Reshaping a nanobody against an antibiotic biosynthesis monooxygenase

The starting design is a 112-residue nanobody that sits against a helical surface of an antibiotic biosynthesis monooxygenase from Actinomycetota. All structures and binding outcomes here come from computation, and none has been measured.

The target, possibly one domain of a larger protein: MPTLRIEHPITDYQTWRGAFDSFAPAREKAGVQQHRILLPVDDQQYVTVDLDFATIEAAQRFRAFLETTVWSDPDRAPALAGTPRTRILTPPDSDR

The starting nanobody, numbered sequentially along the chain rather than by an antibody scheme: EVQLVESGGGLVQAGGSLRLSCVASGIGADLDNAAWYRQPPGNERDWVATIFYDFIVYADSVKGRFTVSRDNAKNTLYLQMNSLEPEDTATYYCWDIDRDIWGQGTLVTVSS

The predicted pose of the binder on its target:
């Protein structure tokens, strides 16, 4: 199952979480099956998010939506405090 | 190869309305993740609206005046523009975000 891993600095978690929650309908349309939000132990102004998808294509489409529509607009990403870093991850072929 | 063609632009007086169309053609063409942008004369392209499946997001400058819709049977994205102002004068482009393909644009001129 492919995972879109996103990480970036934030101004504060509560502002970030509000924006994240407001995009739940977009995640449902994108086919996000589950998500995991984690903060580094040593940096509470940084977020990591894993989003699980059925296909790599679905993950790529949602990433493109985030990059072009969400992260490019301060009103849509009010807590964004640095450039997001992303990867699309799959289990190794040997574990399939 | 996927191609996008915009149409429906023209000259209209302030307060008027226009409906733009963007037709996608070619194998694999769809408009599941698409946007309208506009480029005022002598300026950079500005984001107008994005459609992601059924989720639609508008720039604040057009919210309430512009409406995006899509007809999947015709592979066509629409932009209904109401209450047009001279500041809306621009070449309007549609963009297939997933394929990174732009149309040629359609000119909208709003006169006072």
């Amino acid at each position: 199952m492919p995972t879109l891993r996103i990480e970036h600095p934030i101004t504060d978690y509560q502002t970030w979480r509000g924006a994240f929650d407001s995009f739940a309908p977009a995640r449902e349309k994108a086919g996000v099956q589950q998500h995991r939000i984690l903060l580094p132990v040593d940096d509470q102004q940084y977020v990591t998010v894993d989003l699980d998808f059925a296909t790599i294509e679905a993950a790529q489409r949602f990433r493109a939506f985030l990059e072009t529509t969400v992260w490019s607009d301060p009103d849509r990403a009010p807590a964004l405090a640095g450039t997001p870093r992303t990867r699309i991850l799959t289990p190794p072929d040997s574990d399939r | 190869e996927v191609q996008l063609v915009e149409s429906g632009g023209g000259l209209v007086q302030a307060g008027g309305s226009l409906r733009l169309s963007c037709v996608a053609s070619g194998i694999g063409a769809d408009l599941d993740n698409a946007a309208w942008y506009r480029q005022p004369p002598g300026n950079e392209r500005d984001w107008v609206a994005t459609i992601f499946y059924d989720f639609i997001v508008y720039a604040d400058s057009v919210k309430g005046r512009f409406t995006v819709s899509r007809d999947n049977a015709k592979n066509t994205l629409y932009l209904q523009m109401n209450s047009l102002e001279p500041e809306d004068t621009a070449t309007y482009y549609c963009w297939d975000i997933d394929r990174d393909i732009w149309g040629q644009g359609t000119l909208v001129t709003v006169s006072s």

The binder's CDR2 spreads over the target, with Phe52 and Phe55 meeting on target Phe65 and Tyr53 and Asp54 beside target Lys29. In CDR3, Trp95 and Ile97 rest against target Thr68, while binder Asp30, Asp32 and Asp98 form salt bridges with target Arg61. Each step alters the working design, meaning the best one so far, and is judged against it.

1. Could Y53A weaken the interaction with the target? Yes, it is predicted to weaken it greatly. Binder Tyr53 lies against target Lys29 and Ala30 and hydrogen-bonds to Arg61. Alanine has neither the ring to cover that surface nor a polar tip, which may be why the variant finds no reliable placement.

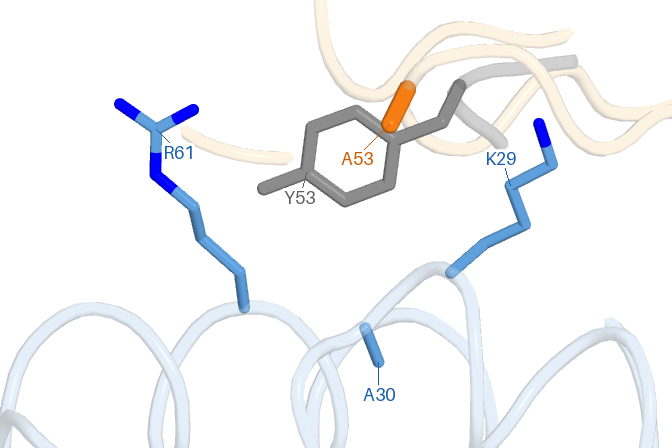
Y53A beside target Lys29, Ala30 and Arg61, with the old side chain in gray, the new one in orange and target residues in blue. Throughout, dashed lines are the polar contacts of just the one model drawn; some don't hold up in repeat predictions, and the text doesn't count them.

2. Is N33G + Y58F + I97E likely to be harmful to binding? Yes, likely very harmful, and no dependable complex emerges. Glycine removes the CDR1 side chain of Asn33, a residue that hydrogen-bonds to the backbone of target Arg61. Glutamate puts a charge where Ile97 meets target Ala64 and Thr68. Binder Tyr58 bonds to target Arg76 through its backbone, which phenylalanine could also do, but the blame cannot be divided.

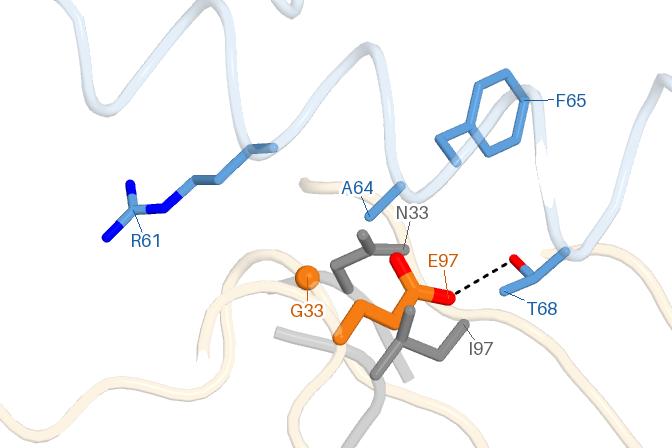
I97E and N33G, with target Arg61, Ala64, Phe65 and Thr68.

3. True or false: relative to the working design, D32E would favor binding. False; predicted binding is about the same. Binder Asp32 forms a salt bridge with target Arg61, whereas the longer glutamate only grazes it. Meanwhile binder Tyr53 settles against Arg61, and binder Phe55 leaves target Pro25. The salt bridge seems dispensable, and the working design keeps aspartate.

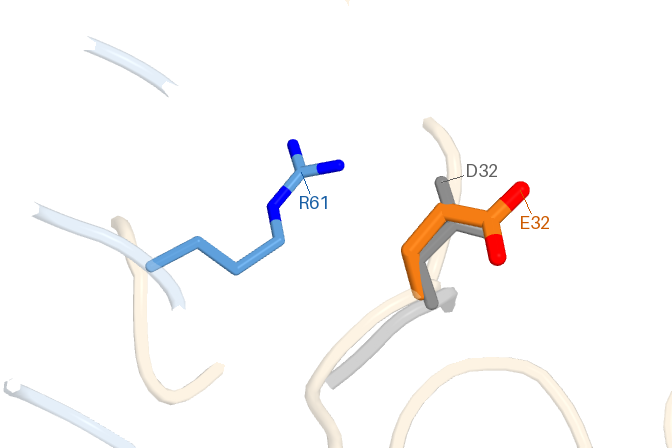
D32E beside target Arg61.

4. Up, down, or flat: binding after N33E? Sharply down, in the prediction. Binder Asn33 hydrogen-bonds to the backbone of target Arg61, and with glutamate the nanobody has no trustworthy position. An acid may look attractive near an arginine, but glutamate cannot donate a hydrogen bond as asparagine does, and its charge may sit badly by target Ala64 and Phe65.

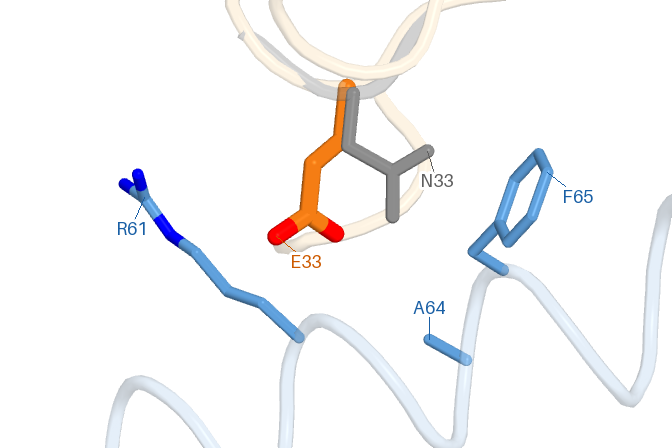
N33E laid onto the earlier design's pose, with target Arg61, Ala64 and Phe65.

5. Could T50I weaken the interaction? Yes, the model expects a large loss. Binder Thr50, in CDR2, touches target Phe65 and Thr69 and hydrogen-bonds to the latter. The isoleucine variant cannot be placed with confidence. Isoleucine keeps the branched shape but adds bulk and drops the hydroxyl, suggesting that this spot suits something small and polar.

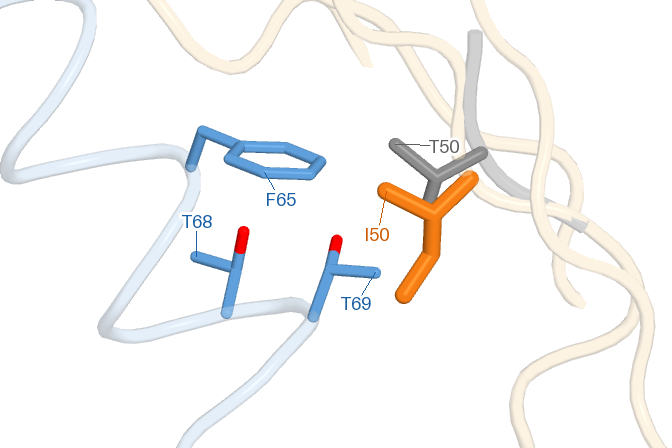
T50I laid onto the earlier design's pose, with target Phe65, Thr68 and Thr69.

6. Is N33F + T50S + Y53E likely to hurt binding? Yes, it is likely harmful. On the binder, Phe33 trades a hydrogen bond for contact with target Ala64 and Phe65, while Ser50 keeps the bond to Thr69 but loses Phe65. Glu53 gains a salt bridge with target Arg61 and gives up Lys29 and Ala30. Binder Trp47 reaches target Thr69, but Asp30 and Asp32 let go of Arg61. The new contacts apparently fail to repay the losses, though no substitution can be singled out.

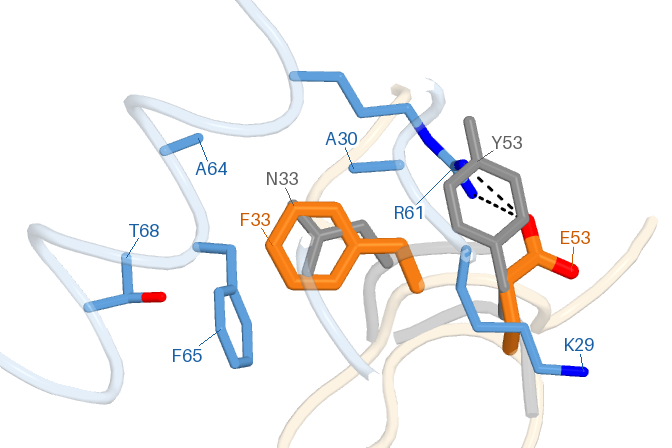
N33F and Y53E, with target Lys29, Ala30, Arg61, Ala64, Phe65 and Thr68.

7. True or false: Y53L would favor binding over the working design. False; it is predicted to disfavor binding. Leucine only brushes target Lys29, Ala30 and Arg61, where binder Tyr53 makes firm contact. It costs less than alanine did, so hydrophobic bulk may help, but it seems a poor stand-in for a long, flat ring with a hydroxyl.

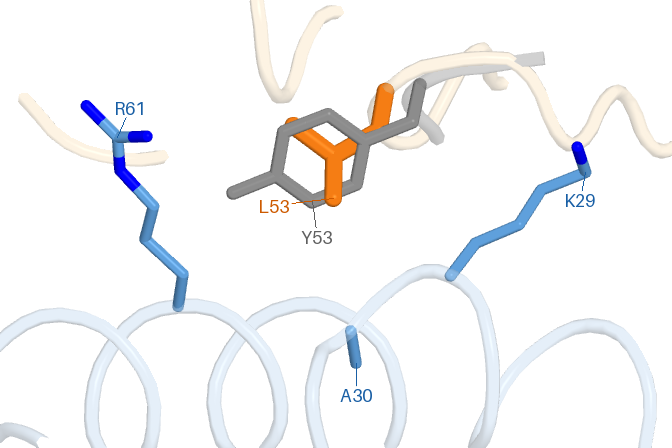
Y53L with target Lys29, Ala30 and Arg61.

8. Does binding go up, go down, or stay flat after I97S? Down, by the computation. Binder Ile97 covers target Ala64 and Thr68, while serine makes no lasting contact. Binder Trp47 picks up target Thr69, but Asp30, Asp32 and Asn33 lose their bonds to target Arg61. A small polar side chain probably leaves too much of this helix uncovered.

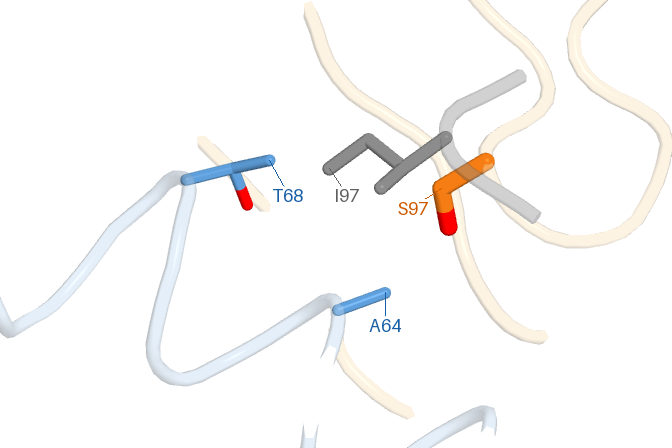
I97S with target Ala64 and Thr68.

9. Could F55L + W95S + I97F weaken the interaction? Unlikely; it is predicted to strengthen it, and this becomes the working design. Binder Leu55 keeps target Pro25 and Ala26, gives up Phe23 and Phe65, and adds Lys29. Ser95 loses the tryptophan's contact with target Thr68, while Phe97 holds Ala64 and Thr68 and also reaches Phe65. In the framework, Trp47 meets target Thr69 and Asp60 gains a salt bridge with target Arg76. Binder Asp30, Asp32 and Asn33 lose their bonds to target Arg61, so the design can evidently do without them. Wider hydrophobic coverage from Phe97 is a plausible contributor, but the credit belongs to the whole set.

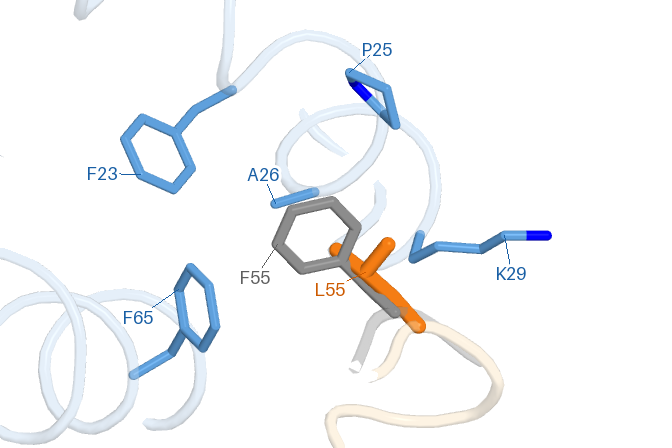
F55L with target Phe23, Pro25, Ala26, Lys29 and Phe65.

10. Is F52L likely to be harmful to binding? Yes, the predicted harm is severe. Binder Phe52 now nestles among target Ala26, Ala30, Phe62 and Phe65, bridging the helices. With leucine, no convincing complex forms in the model. A pocket lined with alanines and aromatic rings probably needs the full shape of phenylalanine.

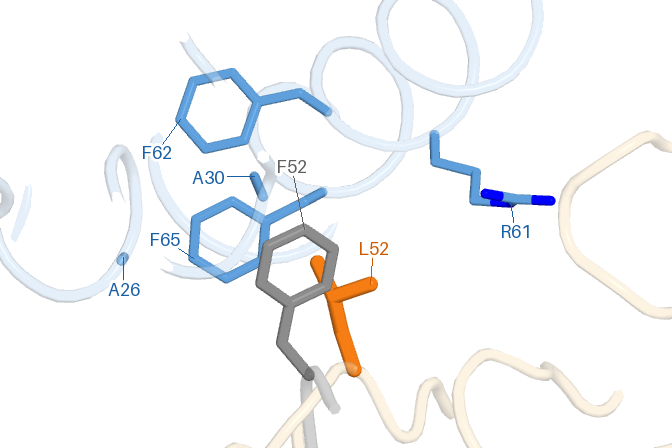
F52L with target Ala26, Ala30, Arg61, Phe62 and Phe65.

11. True or false: T50H + F52W + Y53D would favor binding. False; it is expected to disfavor binding strongly, and the nanobody's position becomes uncertain. Histidine brings a ring to Thr50's place by target Phe65 and Thr69, tryptophan may overfill Phe52's pocket, and aspartate removes the ring lying against target Lys29. Any of these CDR2 substitutions could be responsible.

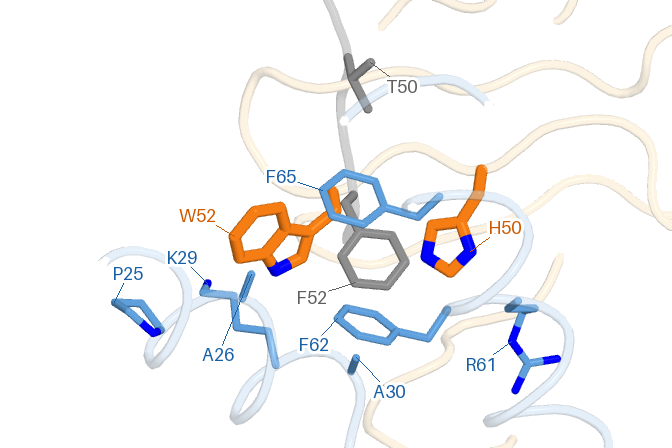
F52W and T50H, with target residues including Ala26, Ala30, Phe62 and Phe65.

12. Up, down, or flat: binding after Y53R? The prediction is far down, with no reliable binding arrangement. By now binder Tyr53 rests only against target Lys29. Arginine removes that aromatic surface and brings a positive charge near target Lys29 and Arg61, so repulsion may compound the loss of shape.

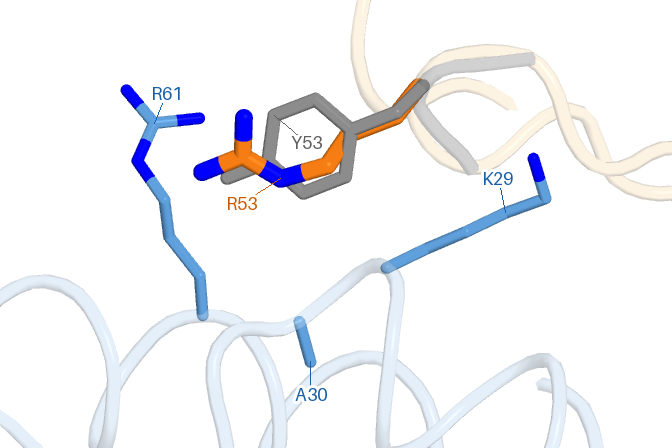
Y53R with target Lys29, Ala30 and Arg61.

13. Could D32E weaken the interaction in the current working design? Unlikely; the model says it should strengthen it, and the substitution is carried forward. Neither aspartate nor glutamate at this CDR1 position stays in touch with the target, so contacts do not explain the gain. The same swap was neutral in step 3, when it had a salt bridge to lose, a reminder that outcomes can depend on the surrounding design.

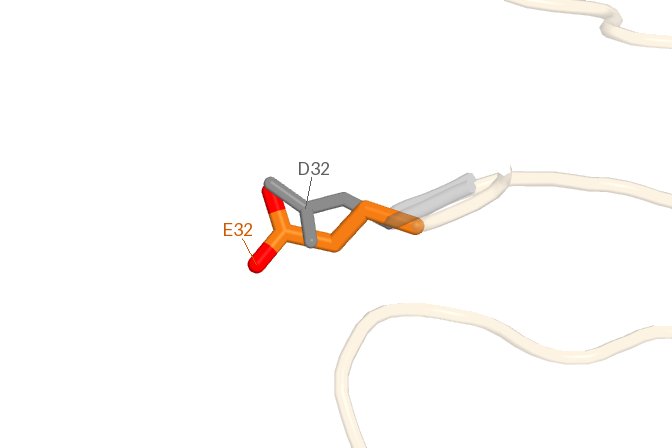
D32E, with no target residue close enough to be drawn.

14. Is Y53Q likely to be harmful to binding? Yes, very much so in the model. Glutamine merely skims target Lys29 and Arg61, whereas binder Tyr53 lies firmly along Lys29. Since this replacement is uncharged and can hydrogen-bond, the result suggests that polarity cannot make up for the missing ring.

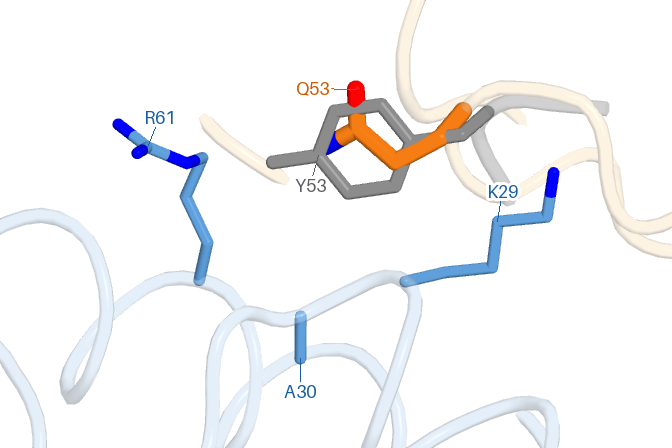
Y53Q with target Lys29, Ala30 and Arg61.

15. True or false: relative to the working design, F52Y would favor binding. False; predicted binding falls steeply. Binder Tyr52 touches the same target residues as phenylalanine, namely Ala26, Ala30, Phe62 and Phe65, so the contacts alone do not account for it. One inference is that the added hydroxyl is crowded, or buried without a partner, in a nonpolar pocket.

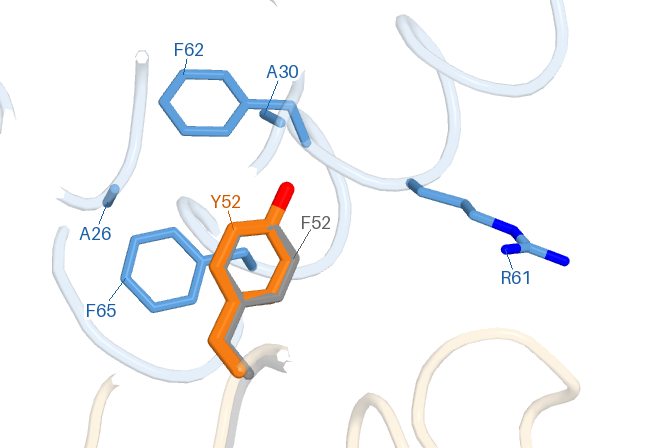
F52Y with target Ala26, Ala30, Arg61, Phe62 and Phe65.

16. Which way does binding move after D54K? A long way down, as computed. Binder Asp54 sits against target Lys29 and forms a salt bridge with it, and the lysine variant has no credible placement. Reversing the charge presumably turns that attraction into repulsion.

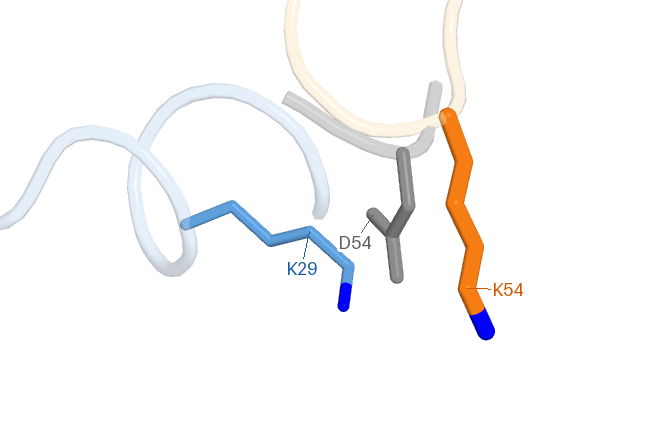
D54K beside target Lys29.

17. Could A35H + Y53T + L55F weaken the interaction? Yes, it likely weakens it greatly, and the model cannot settle on a complex. Histidine adds bulk in CDR1 where Ala35 just brushes target Thr68. Threonine takes Tyr53's ring away from target Lys29, and phenylalanine returns where Leu55 now touches only target Ala26. Earlier results make the lost tyrosine a suspect, but this step does not isolate it.

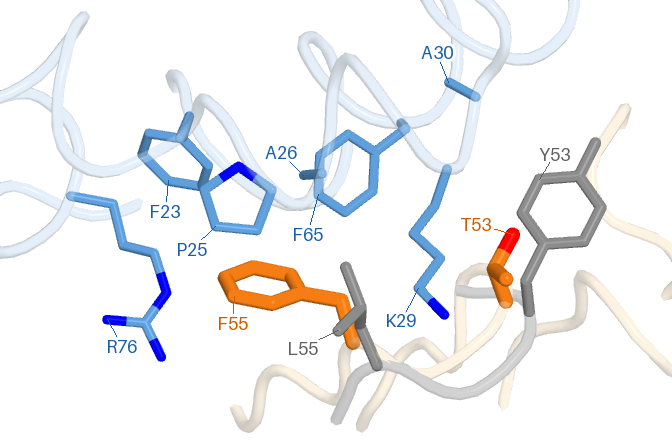
L55F and Y53T, with target residues including Phe23, Ala26, Lys29, Ala30 and Phe65.

18. Is L31I likely to be harmful to binding? No, it is predicted to be beneficial, and it joins the working design. Neither leucine nor isoleucine at this CDR1 position keeps contact with the target. The branching of isoleucine might alter how the loop sits, but the interface itself offers no explanation.

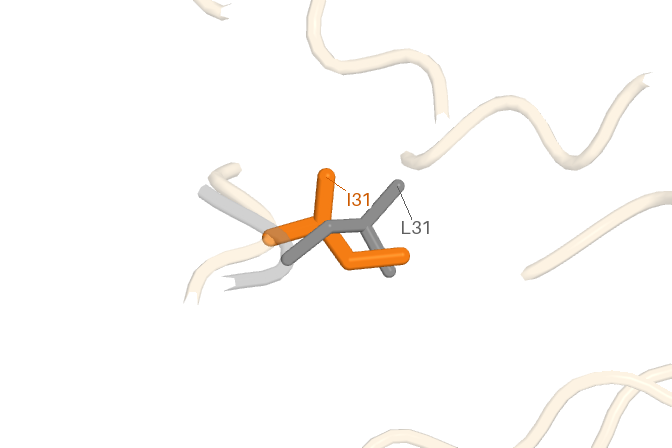
L31I, with no target residue near enough to be drawn.

The best design overall carries L31I + D32E + F55L + W95S + I97F. It is predicted to bind far better than the start, and its interface is modelled with confidence.

Its sequence: EVQLVESGGGLVQAGGSLRLSCVASGIGADIENAAWYRQPPGNERDWVATIFYDLIVYADSVKGRFTVSRDNAKNTLYLQMNSLEPEDTATYYCSDFDRDIWGQGTLVTVSS

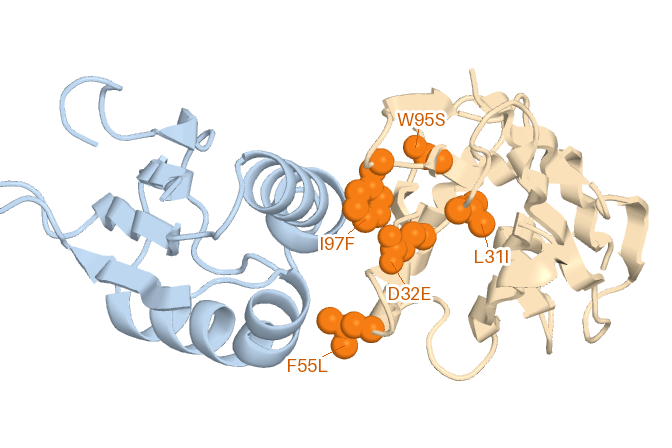
The whole final complex, with the target in pale blue, the binder in pale orange and the side chains that differ from the start as orange spheres.

So what does this target want? The predictions favor an interface built around CDR2. Binder position 52 calls for phenylalanine among target Ala26, Ala30, Phe62 and Phe65. Position 53 calls for tyrosine against target Lys29, and position 54 for an acid to pair with that lysine. At position 50, a small hydroxyl-bearing threonine suits target Thr69.

Around this core, the favored design covers target Ala64, Phe65 and Thr68 with the large hydrophobic Phe97, in combination with Leu55 and Ser95. Binder Trp47 and Val57 rest against target Thr69, and Tyr58 bonds through its backbone to target Arg76. Binder Asp98 and Asp60 pair with target Arg61 and Arg76 respectively, although Asp60 also lies near the negative charge of target Asp75. These supporting residues were not tested individually. Ile31 and Glu32 are favored without any steady contact of their own.

The predictions argue against resizing Phe52 or giving it a hydroxyl, replacing Tyr53, and placing positive charge beside target Lys29. They also disfavor a bulkier nonpolar residue at binder position 50, glutamate at 33 and a small polar residue at 97. Preserving the close fit against the helices appears to matter more than gathering salt bridges around target Arg61.